Q: The target is a MerR-like DNA binding protein from an unclassified Streptomyces.

Target sequence: MEELAKEAGITVRTLRFYRERGLIQPPRREGRIAWYDEHHLARLRTIAALLERGHTLNGIADLATAFESGRDVGEVLGLGEPTEETPVRLSPEDLADYFEGEVTPENLAAALDLGYLATDGDEIVHISRRLLDVSAALVREGVPLSAVLDAARRVRVHAEALADLFVDVLSAHTPQGEVDRLRPLAKSVVEAELSMAMDRRLRK

Starting nanobody, numbered sequentially along the chain: QVQLVESGGALVQPGGSLRLSCAASGFTLNALFARWYRQAPGKEREWVAGMILVGSLTSYEDSVKGRFTISRDDARNTVYLQMNSLKPEDTAVYYCNVFRRESYWGQGTQVTVSS

Computed backbone of the complex, before any changes:
């Protein structure tokens, strides 16, 4: 913590305050040792730049992922396990408006079957803000929500196979605690391969 | 014309049971969400129970969990609230809300829990 604060040009108290506000991700832990990385430093420099331009900490916090909220939502959903995805809370009315009338009984049923939605009191919880946002963006581009959800179902089959592959490979070649730390690399491999595969398909 | 009509409100002793009905007319109860609210005199309206109608996913306000059950009967186009182990603090006007593309509200039914 002290080294990160020094490199970012802030006090340890300021760094702790930003972490408690959810402006940076928590450190990766190995037993009792907390590890901060280049991502944390880059985030702190971005916060400093936004403050220099006159943004408020509350406005910056709205841009930050509520990583801790994702753990809370996992418990509320009854999944029993935390997830890296950040949940979002919506009223039923807001959910319907978000998709511009495409929330039909059929599409709602598909989303429930996929496990994307749960309840928390009088609100609907989507388990992944980025999946919600990307799905809505595709709908705004003219892709029917039914097609988006059908595609999501098929993508899940491949994602589960890729997860099995990478968990097996990483578990066989790294200490048990390292599998979670290496997730970003596995995701980067998949993203790169998908990009190249799409290029090959679009050129045919 | 779309209408929701609540019924079943009554005077009941503490510990008693009561079933409220919310009958929809003017459309099939093929909506997205159904909810029950209540409002005691001098208090704000509060959410009590809700259901995502597809898949019948239910949720409850903490003080009614285990005592109240929301349910549906598609053949009768009706949503129910079964209220068991009633307490004096459950005394209120109960409102049904159904959402499809917009919200529809009933006129309310009075539940009174008193010795």

A: All structures and outcomes here are computed predictions, and none comes from an assay.

Q: The first mutant changes the nanobody's threonine 58 to glutamate and serine 59 to glutamine, in CDR2. Thr58 grazes target Thr119, and Ser59 hydrogen-bonds to the backbone of target Gly121. What happens?

A: The pair is predicted to impair binding severely, leaving no reliable pose. Glu58 may be repelled by nearby target acids, though either replacement could be responsible.

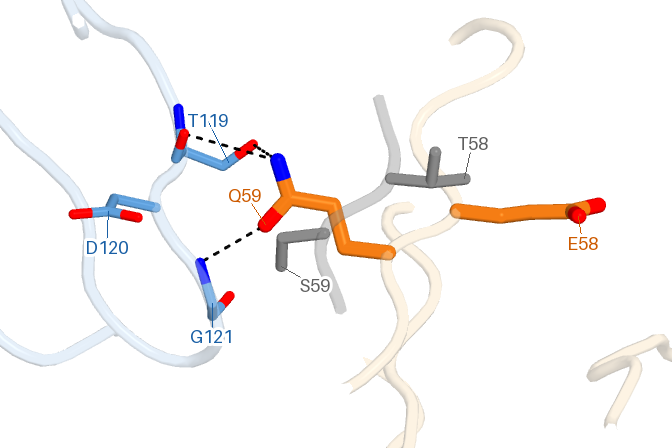
Serine 59 to glutamine and threonine 58 to glutamate beside target Thr119, Asp120 and Gly121, with old side chains gray, new ones orange and target residues blue. Each close-up shows one of several predicted models, with close polar atoms joined by dashes; the text counts only contacts that most of the models share.

Q: What about phenylalanine 33 to tryptophan with isoleucine 52 to aspartate? Phe33 rests on target Pro92, Leu108 and Ile124, and Ile52 on target Leu108, Leu112, Thr119 and Ile124.

A: This scores far below the incumbent, still the starting design, with no settled placement. Burying aspartate among hydrophobic side chains is probably costly, and tryptophan may add crowding.

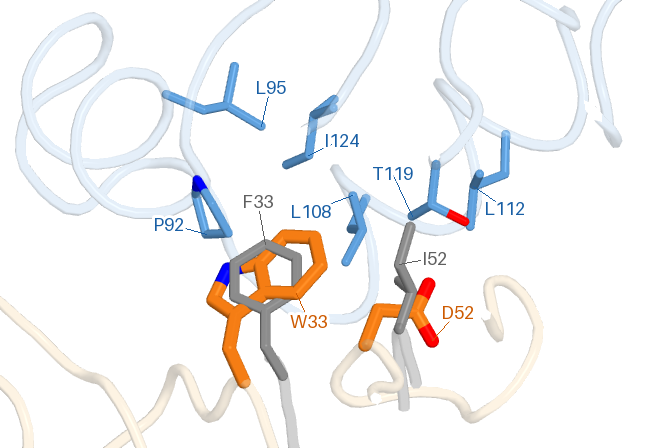
Phenylalanine 33 to tryptophan and isoleucine 52 to aspartate, near target Pro92, Leu108, Leu112 and Ile124.

Q: Arg35 forms a salt bridge with target Glu93, and Leu57 lies against target Ala118 and Thr119. Suppose we change arginine 35 to methionine and leucine 57 to phenylalanine?

A: The mutant comes out far behind in the prediction, and its pose is uncertain. Methionine cannot form the salt bridge, though the ring at 57 may also fit poorly.

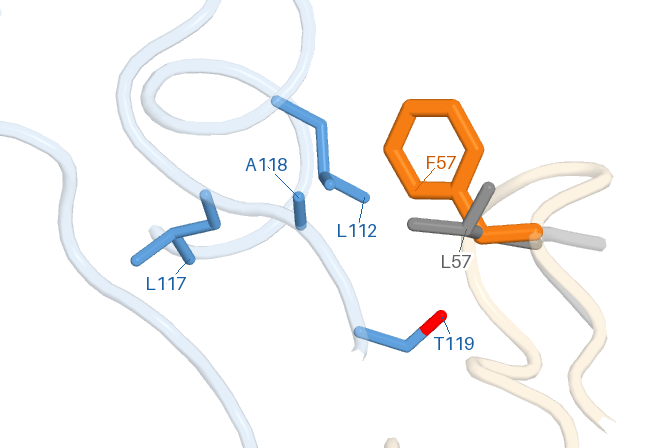
Leucine 57 to phenylalanine, overlaid on the incumbent's pose near target Leu112, Ala118 and Thr119.

Q: And phenylalanine 33 to tryptophan with serine 59 to glutamine, altering the packing around target Pro92 and the bond to target Gly121?

A: That is predicted to be very damaging, with no dependable complex. Both side chains grow, which might disturb the fit, but neither is tested alone.

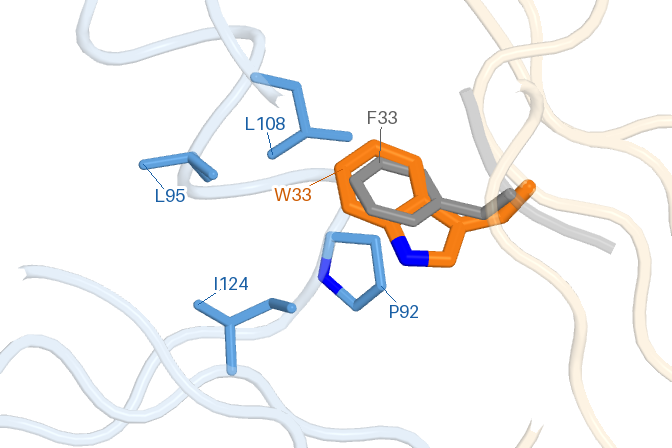
Phenylalanine 33 to tryptophan beside target Pro92, Leu95, Leu108 and Ile124.

Q: How do arginine 35 to lysine and serine 59 to glycine fare, at the contacts with target Glu93 and Gly121?

A: They score far below the incumbent and yield no trustworthy pose. Lysine keeps the charge but has less reach, while glycine has no hydroxyl, so both polar contacts may suffer.

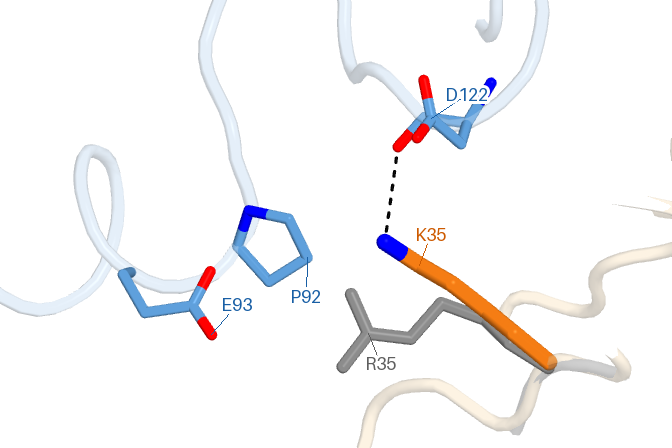
Arginine 35 to lysine near target Pro92, Glu93 and Asp122.

Q: Take isoleucine 52 to glutamate alone, at the contact with target Leu108, Leu112, Thr119 and Ile124.

A: This single replacement is predicted to impair binding greatly, and no convincing pose remains. The mostly hydrophobic patch probably cannot compensate a carboxylate for the water it loses.

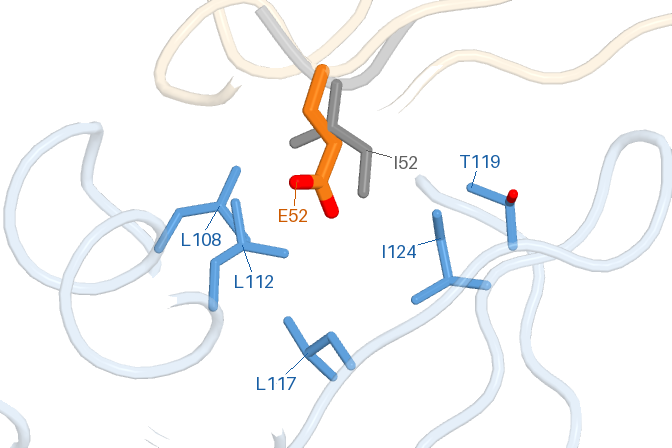
Isoleucine 52 to glutamate, superimposed on the incumbent's pose near target Leu108, Leu112, Thr119 and Ile124.

Q: Leu32 in CDR1 covers target Val103, Thr104, Pro105 and Leu108, while Ser103 in CDR3 hydrogen-bonds to target Glu93. What of leucine 32 to asparagine with serine 103 to glycine?

A: The prediction puts this mutant far behind, without a clear docking position. A polar amide probably replaces leucine's broad nonpolar contact poorly, and the serine's hydroxyl disappears too.

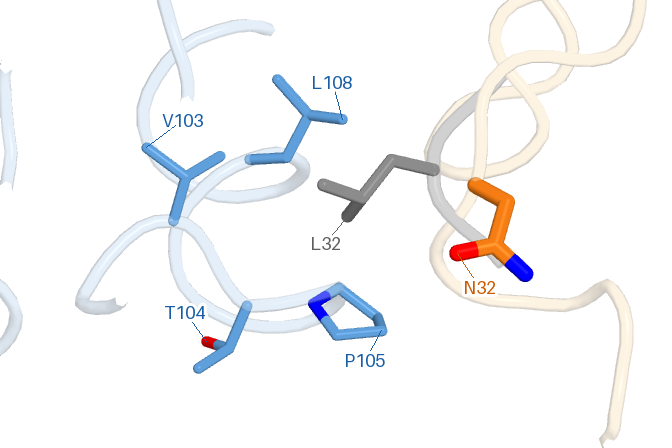
Leucine 32 to asparagine, placed on the incumbent's pose beside target Val103, Thr104, Pro105 and Leu108.

Q: Next are asparagine 30 to tyrosine and phenylalanine 99 to asparagine. Asn30 brushes target Pro105, and Phe99 leans on target Glu93 and Ala96.

A: Together they are predicted to be highly damaging, and the pose is unresolved. Lost nonpolar surface at 99 is a plausible cause, although Tyr30 may contribute.

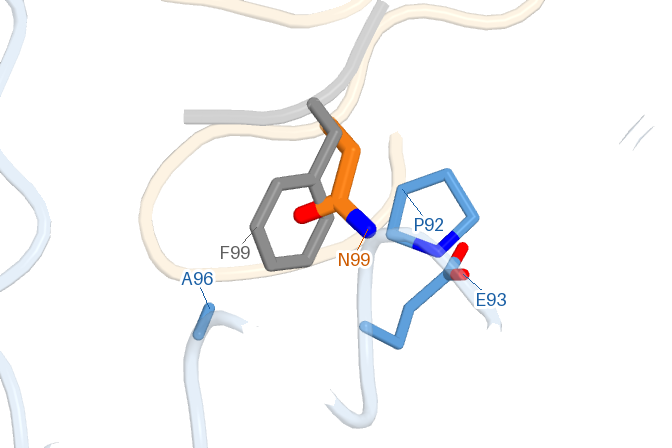
Phenylalanine 99 to asparagine, overlaid on the incumbent's pose near target Pro92, Glu93 and Ala96.

Q: What about leucine 57 to isoleucine with phenylalanine 99 to leucine? The old residues meet target Ala118 and Thr119, and target Glu93 and Ala96, respectively.

A: This is predicted to improve binding and becomes the incumbent. Ile57 now meets target Leu112, and Leu99 sits against target Pro92 and Glu93, although the nanobody's Val54 leaves target Pro105. Both replacements stay hydrophobic and may fit better, but the credit cannot be divided.

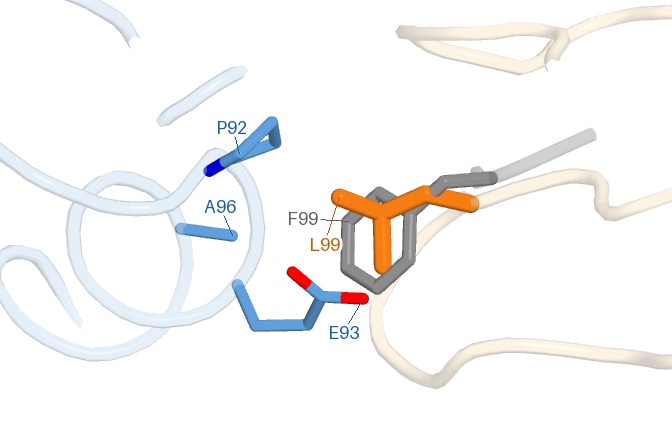
Phenylalanine 99 to leucine beside target Pro92, Glu93 and Ala96.

Q: From there, consider isoleucine 52 to glutamine and leucine 99 to tyrosine, which alter the packing around target Leu108 and Leu112 and against target Pro92 and Glu93.

A: The mutant scores far below the incumbent, with no credible pose. Even an uncharged polar group may be unwelcome at 52, though tyrosine's bulk and hydroxyl could also matter.

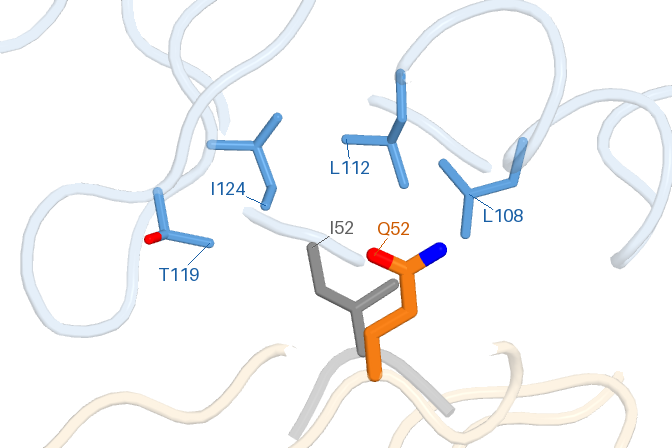
Isoleucine 52 to glutamine, set on the incumbent's pose near target Leu108, Leu112, Thr119 and Ile124.

Q: Leu53 has no persistent contact with the target. What does leucine 53 to valine do?

A: It is predicted to be tolerated, scoring about level, so the incumbent stays. Val53 also makes no lasting contact. The nanobody's Ser103 loses its bond to target Glu93, suggesting that bond matters little.

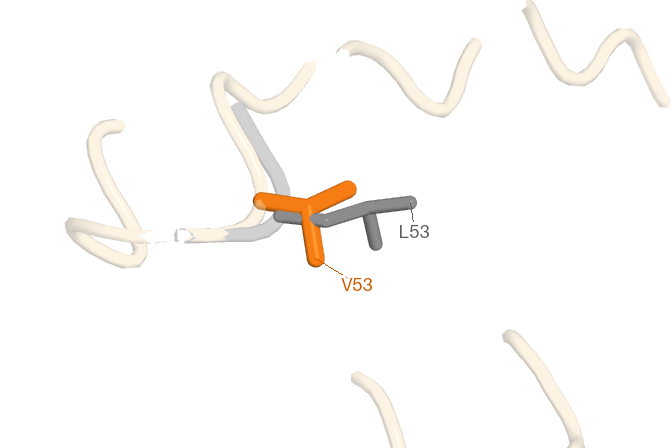
Leucine 53 to valine, with no target residue close enough to draw.

Q: And phenylalanine 33 to leucine with serine 59 to tryptophan? Phe33 spans target Pro92, Leu108 and Ile124, and Ser59 bonds to target Gly121.

A: This comes out behind in the prediction. Leu33 reaches only Pro92, while Trp59 keeps the backbone bond and packs against target Thr119 and Gly121. The nanobody's Tyr37 gains target Asp122, its Ile52 loses target Thr119, and its Val54 trades target Leu108 and Ala109 for Pro105. Thinner hydrophobic packing probably outweighs the gains.

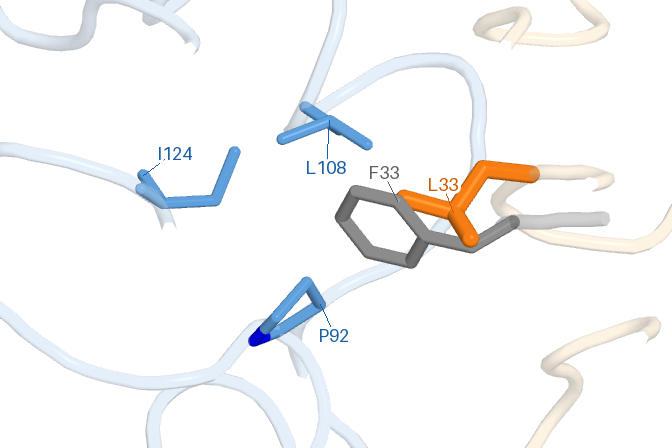
Phenylalanine 33 to leucine near target Pro92, Leu108 and Ile124.

Q: Ile57 touches target Leu112, and Leu99 touches target Pro92 and Glu93. How about isoleucine 57 to phenylalanine with leucine 99 to histidine?

A: Binding is predicted to be sharply impaired, with no well-defined pose. The ring may be too bulky at 57, or histidine too polar at 99.

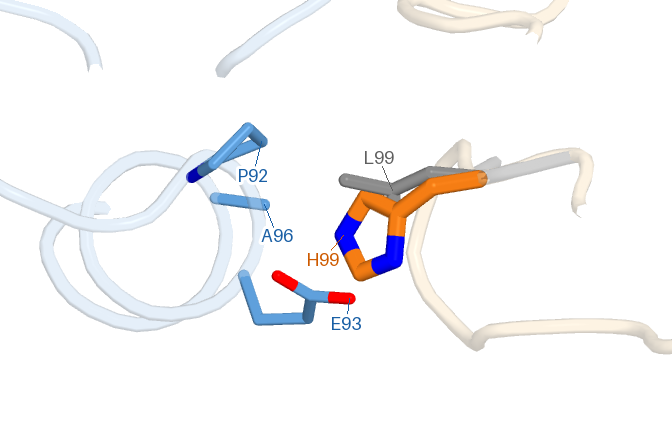
Leucine 99 to histidine, superimposed on the incumbent's pose beside target Pro92, Glu93 and Ala96.

Q: Suppose we change phenylalanine 33 to lysine and arginine 35 to proline, at the packing around target Ile124 and the salt bridge to target Glu93?

A: That scores far below the incumbent and finds no reliable placement. Lysine brings charge to a nonpolar patch, while proline removes the bridge and may distort the nanobody's strand.

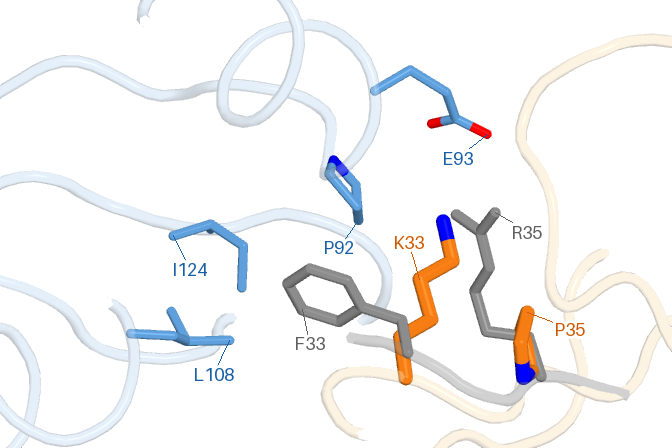
Phenylalanine 33 to lysine and arginine 35 to proline, overlaid on the incumbent's pose near target Pro92, Glu93, Leu108 and Ile124.

Q: What of asparagine 30 to aspartate with arginine 100 to alanine? Asn30 skims target Pro105, and Arg100 has no regular partner on the target.

A: The pair is predicted to be advantageous and is carried forward. Asp30 still skims Pro105, and Ala100 just reaches target Ala96. The nanobody's Phe33 loses target Leu108, and its Ser103 loses the bond to target Glu93. These contacts do not explain the gain.

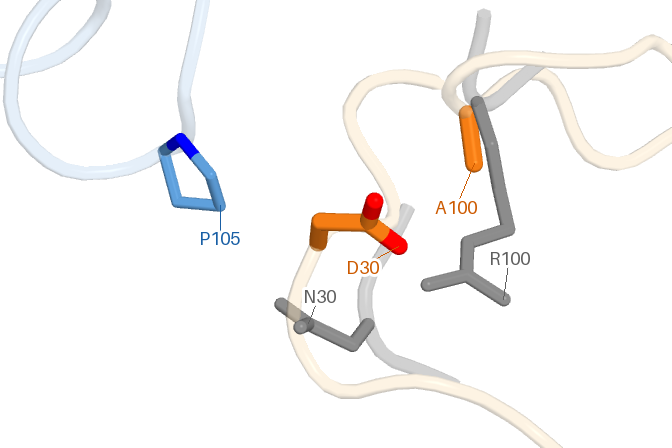
Asparagine 30 to aspartate and arginine 100 to alanine, with target Pro105.

Q: Leu29 only grazes target Pro105. How does leucine 29 to tyrosine fare?

A: It comes out about even in the prediction and is not kept. Tyr29 makes the same faint contact, probably because this position lies at the rim.

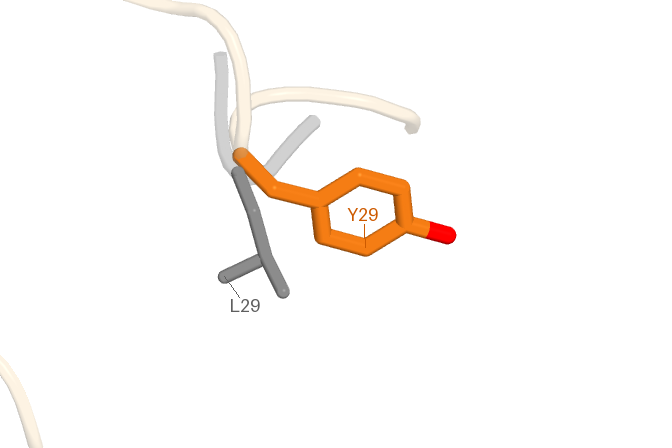
Leucine 29 to tyrosine, with no target residue near enough to show.

Q: And glycine 55 to lysine? Gly55, in CDR2, makes no sustained contact with the target.

A: This scores above the incumbent and replaces it. Lys55 lies across target Ala109 and Leu112 and forms a salt bridge with target Asp113. The nanobody's Val54 regains target Pro105, while its Ile52 loses target Ile124. Lysine probably suits this helix because its carbon chain covers nonpolar surface while its charged tip reaches the acid.

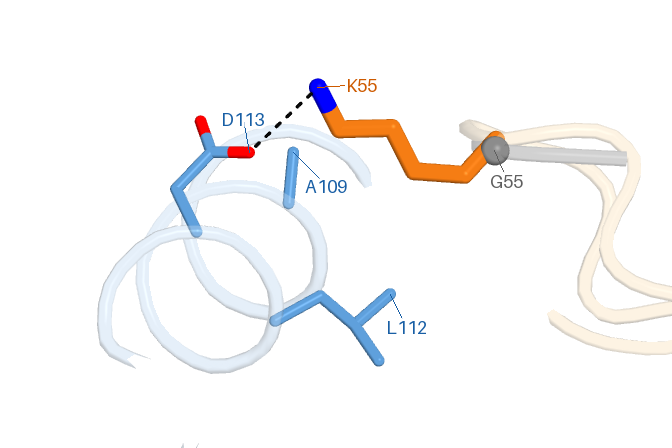
Glycine 55 to lysine beside target Ala109, Leu112 and Asp113.

Q: Which design is best overall?

A: That last mutant, which carries Asp30, Lys55, Ile57, Leu99 and Ala100. It scores far above the start, and its interface is predicted with confidence.

Final sequence: QVQLVESGGALVQPGGSLRLSCAASGFTLDALFARWYRQAPGKEREWVAGMILVKSITSYEDSVKGRFTISRDDARNTVYLQMNSLKPEDTAVYYCNVLARESYWGQGTQVTVSS

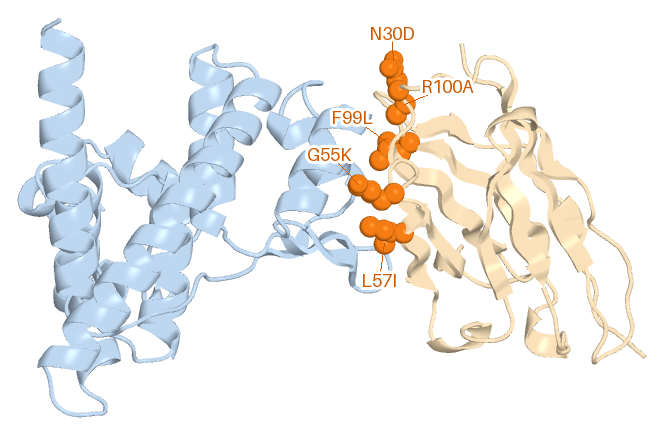
The whole final complex, with the target pale blue, the nanobody pale orange and side chains that differ from the start as orange spheres.

Q: What does this target want from a binder?

A: The predictions favor hydrophobic cover for the target's Pro92, Pro105, Leu108, Leu112 and Ile124. The nanobody supplies it through Leu32, Phe33, Ile52 and Val54, with aliphatic side chains at 57 and 99. Nearby, its Arg35 and Lys55 pair with target Glu93 and Asp113, Ser59 bonds to the backbone of target Gly121, and Trp47 rests on target Gly121 and Asp122.

The clearest thing to avoid is an acid at 52. Polar side chains at 32 or 99, phenylalanine at 57 and replacements of Phe33 or Arg35 also look unfavorable, though that evidence comes only from double mutants.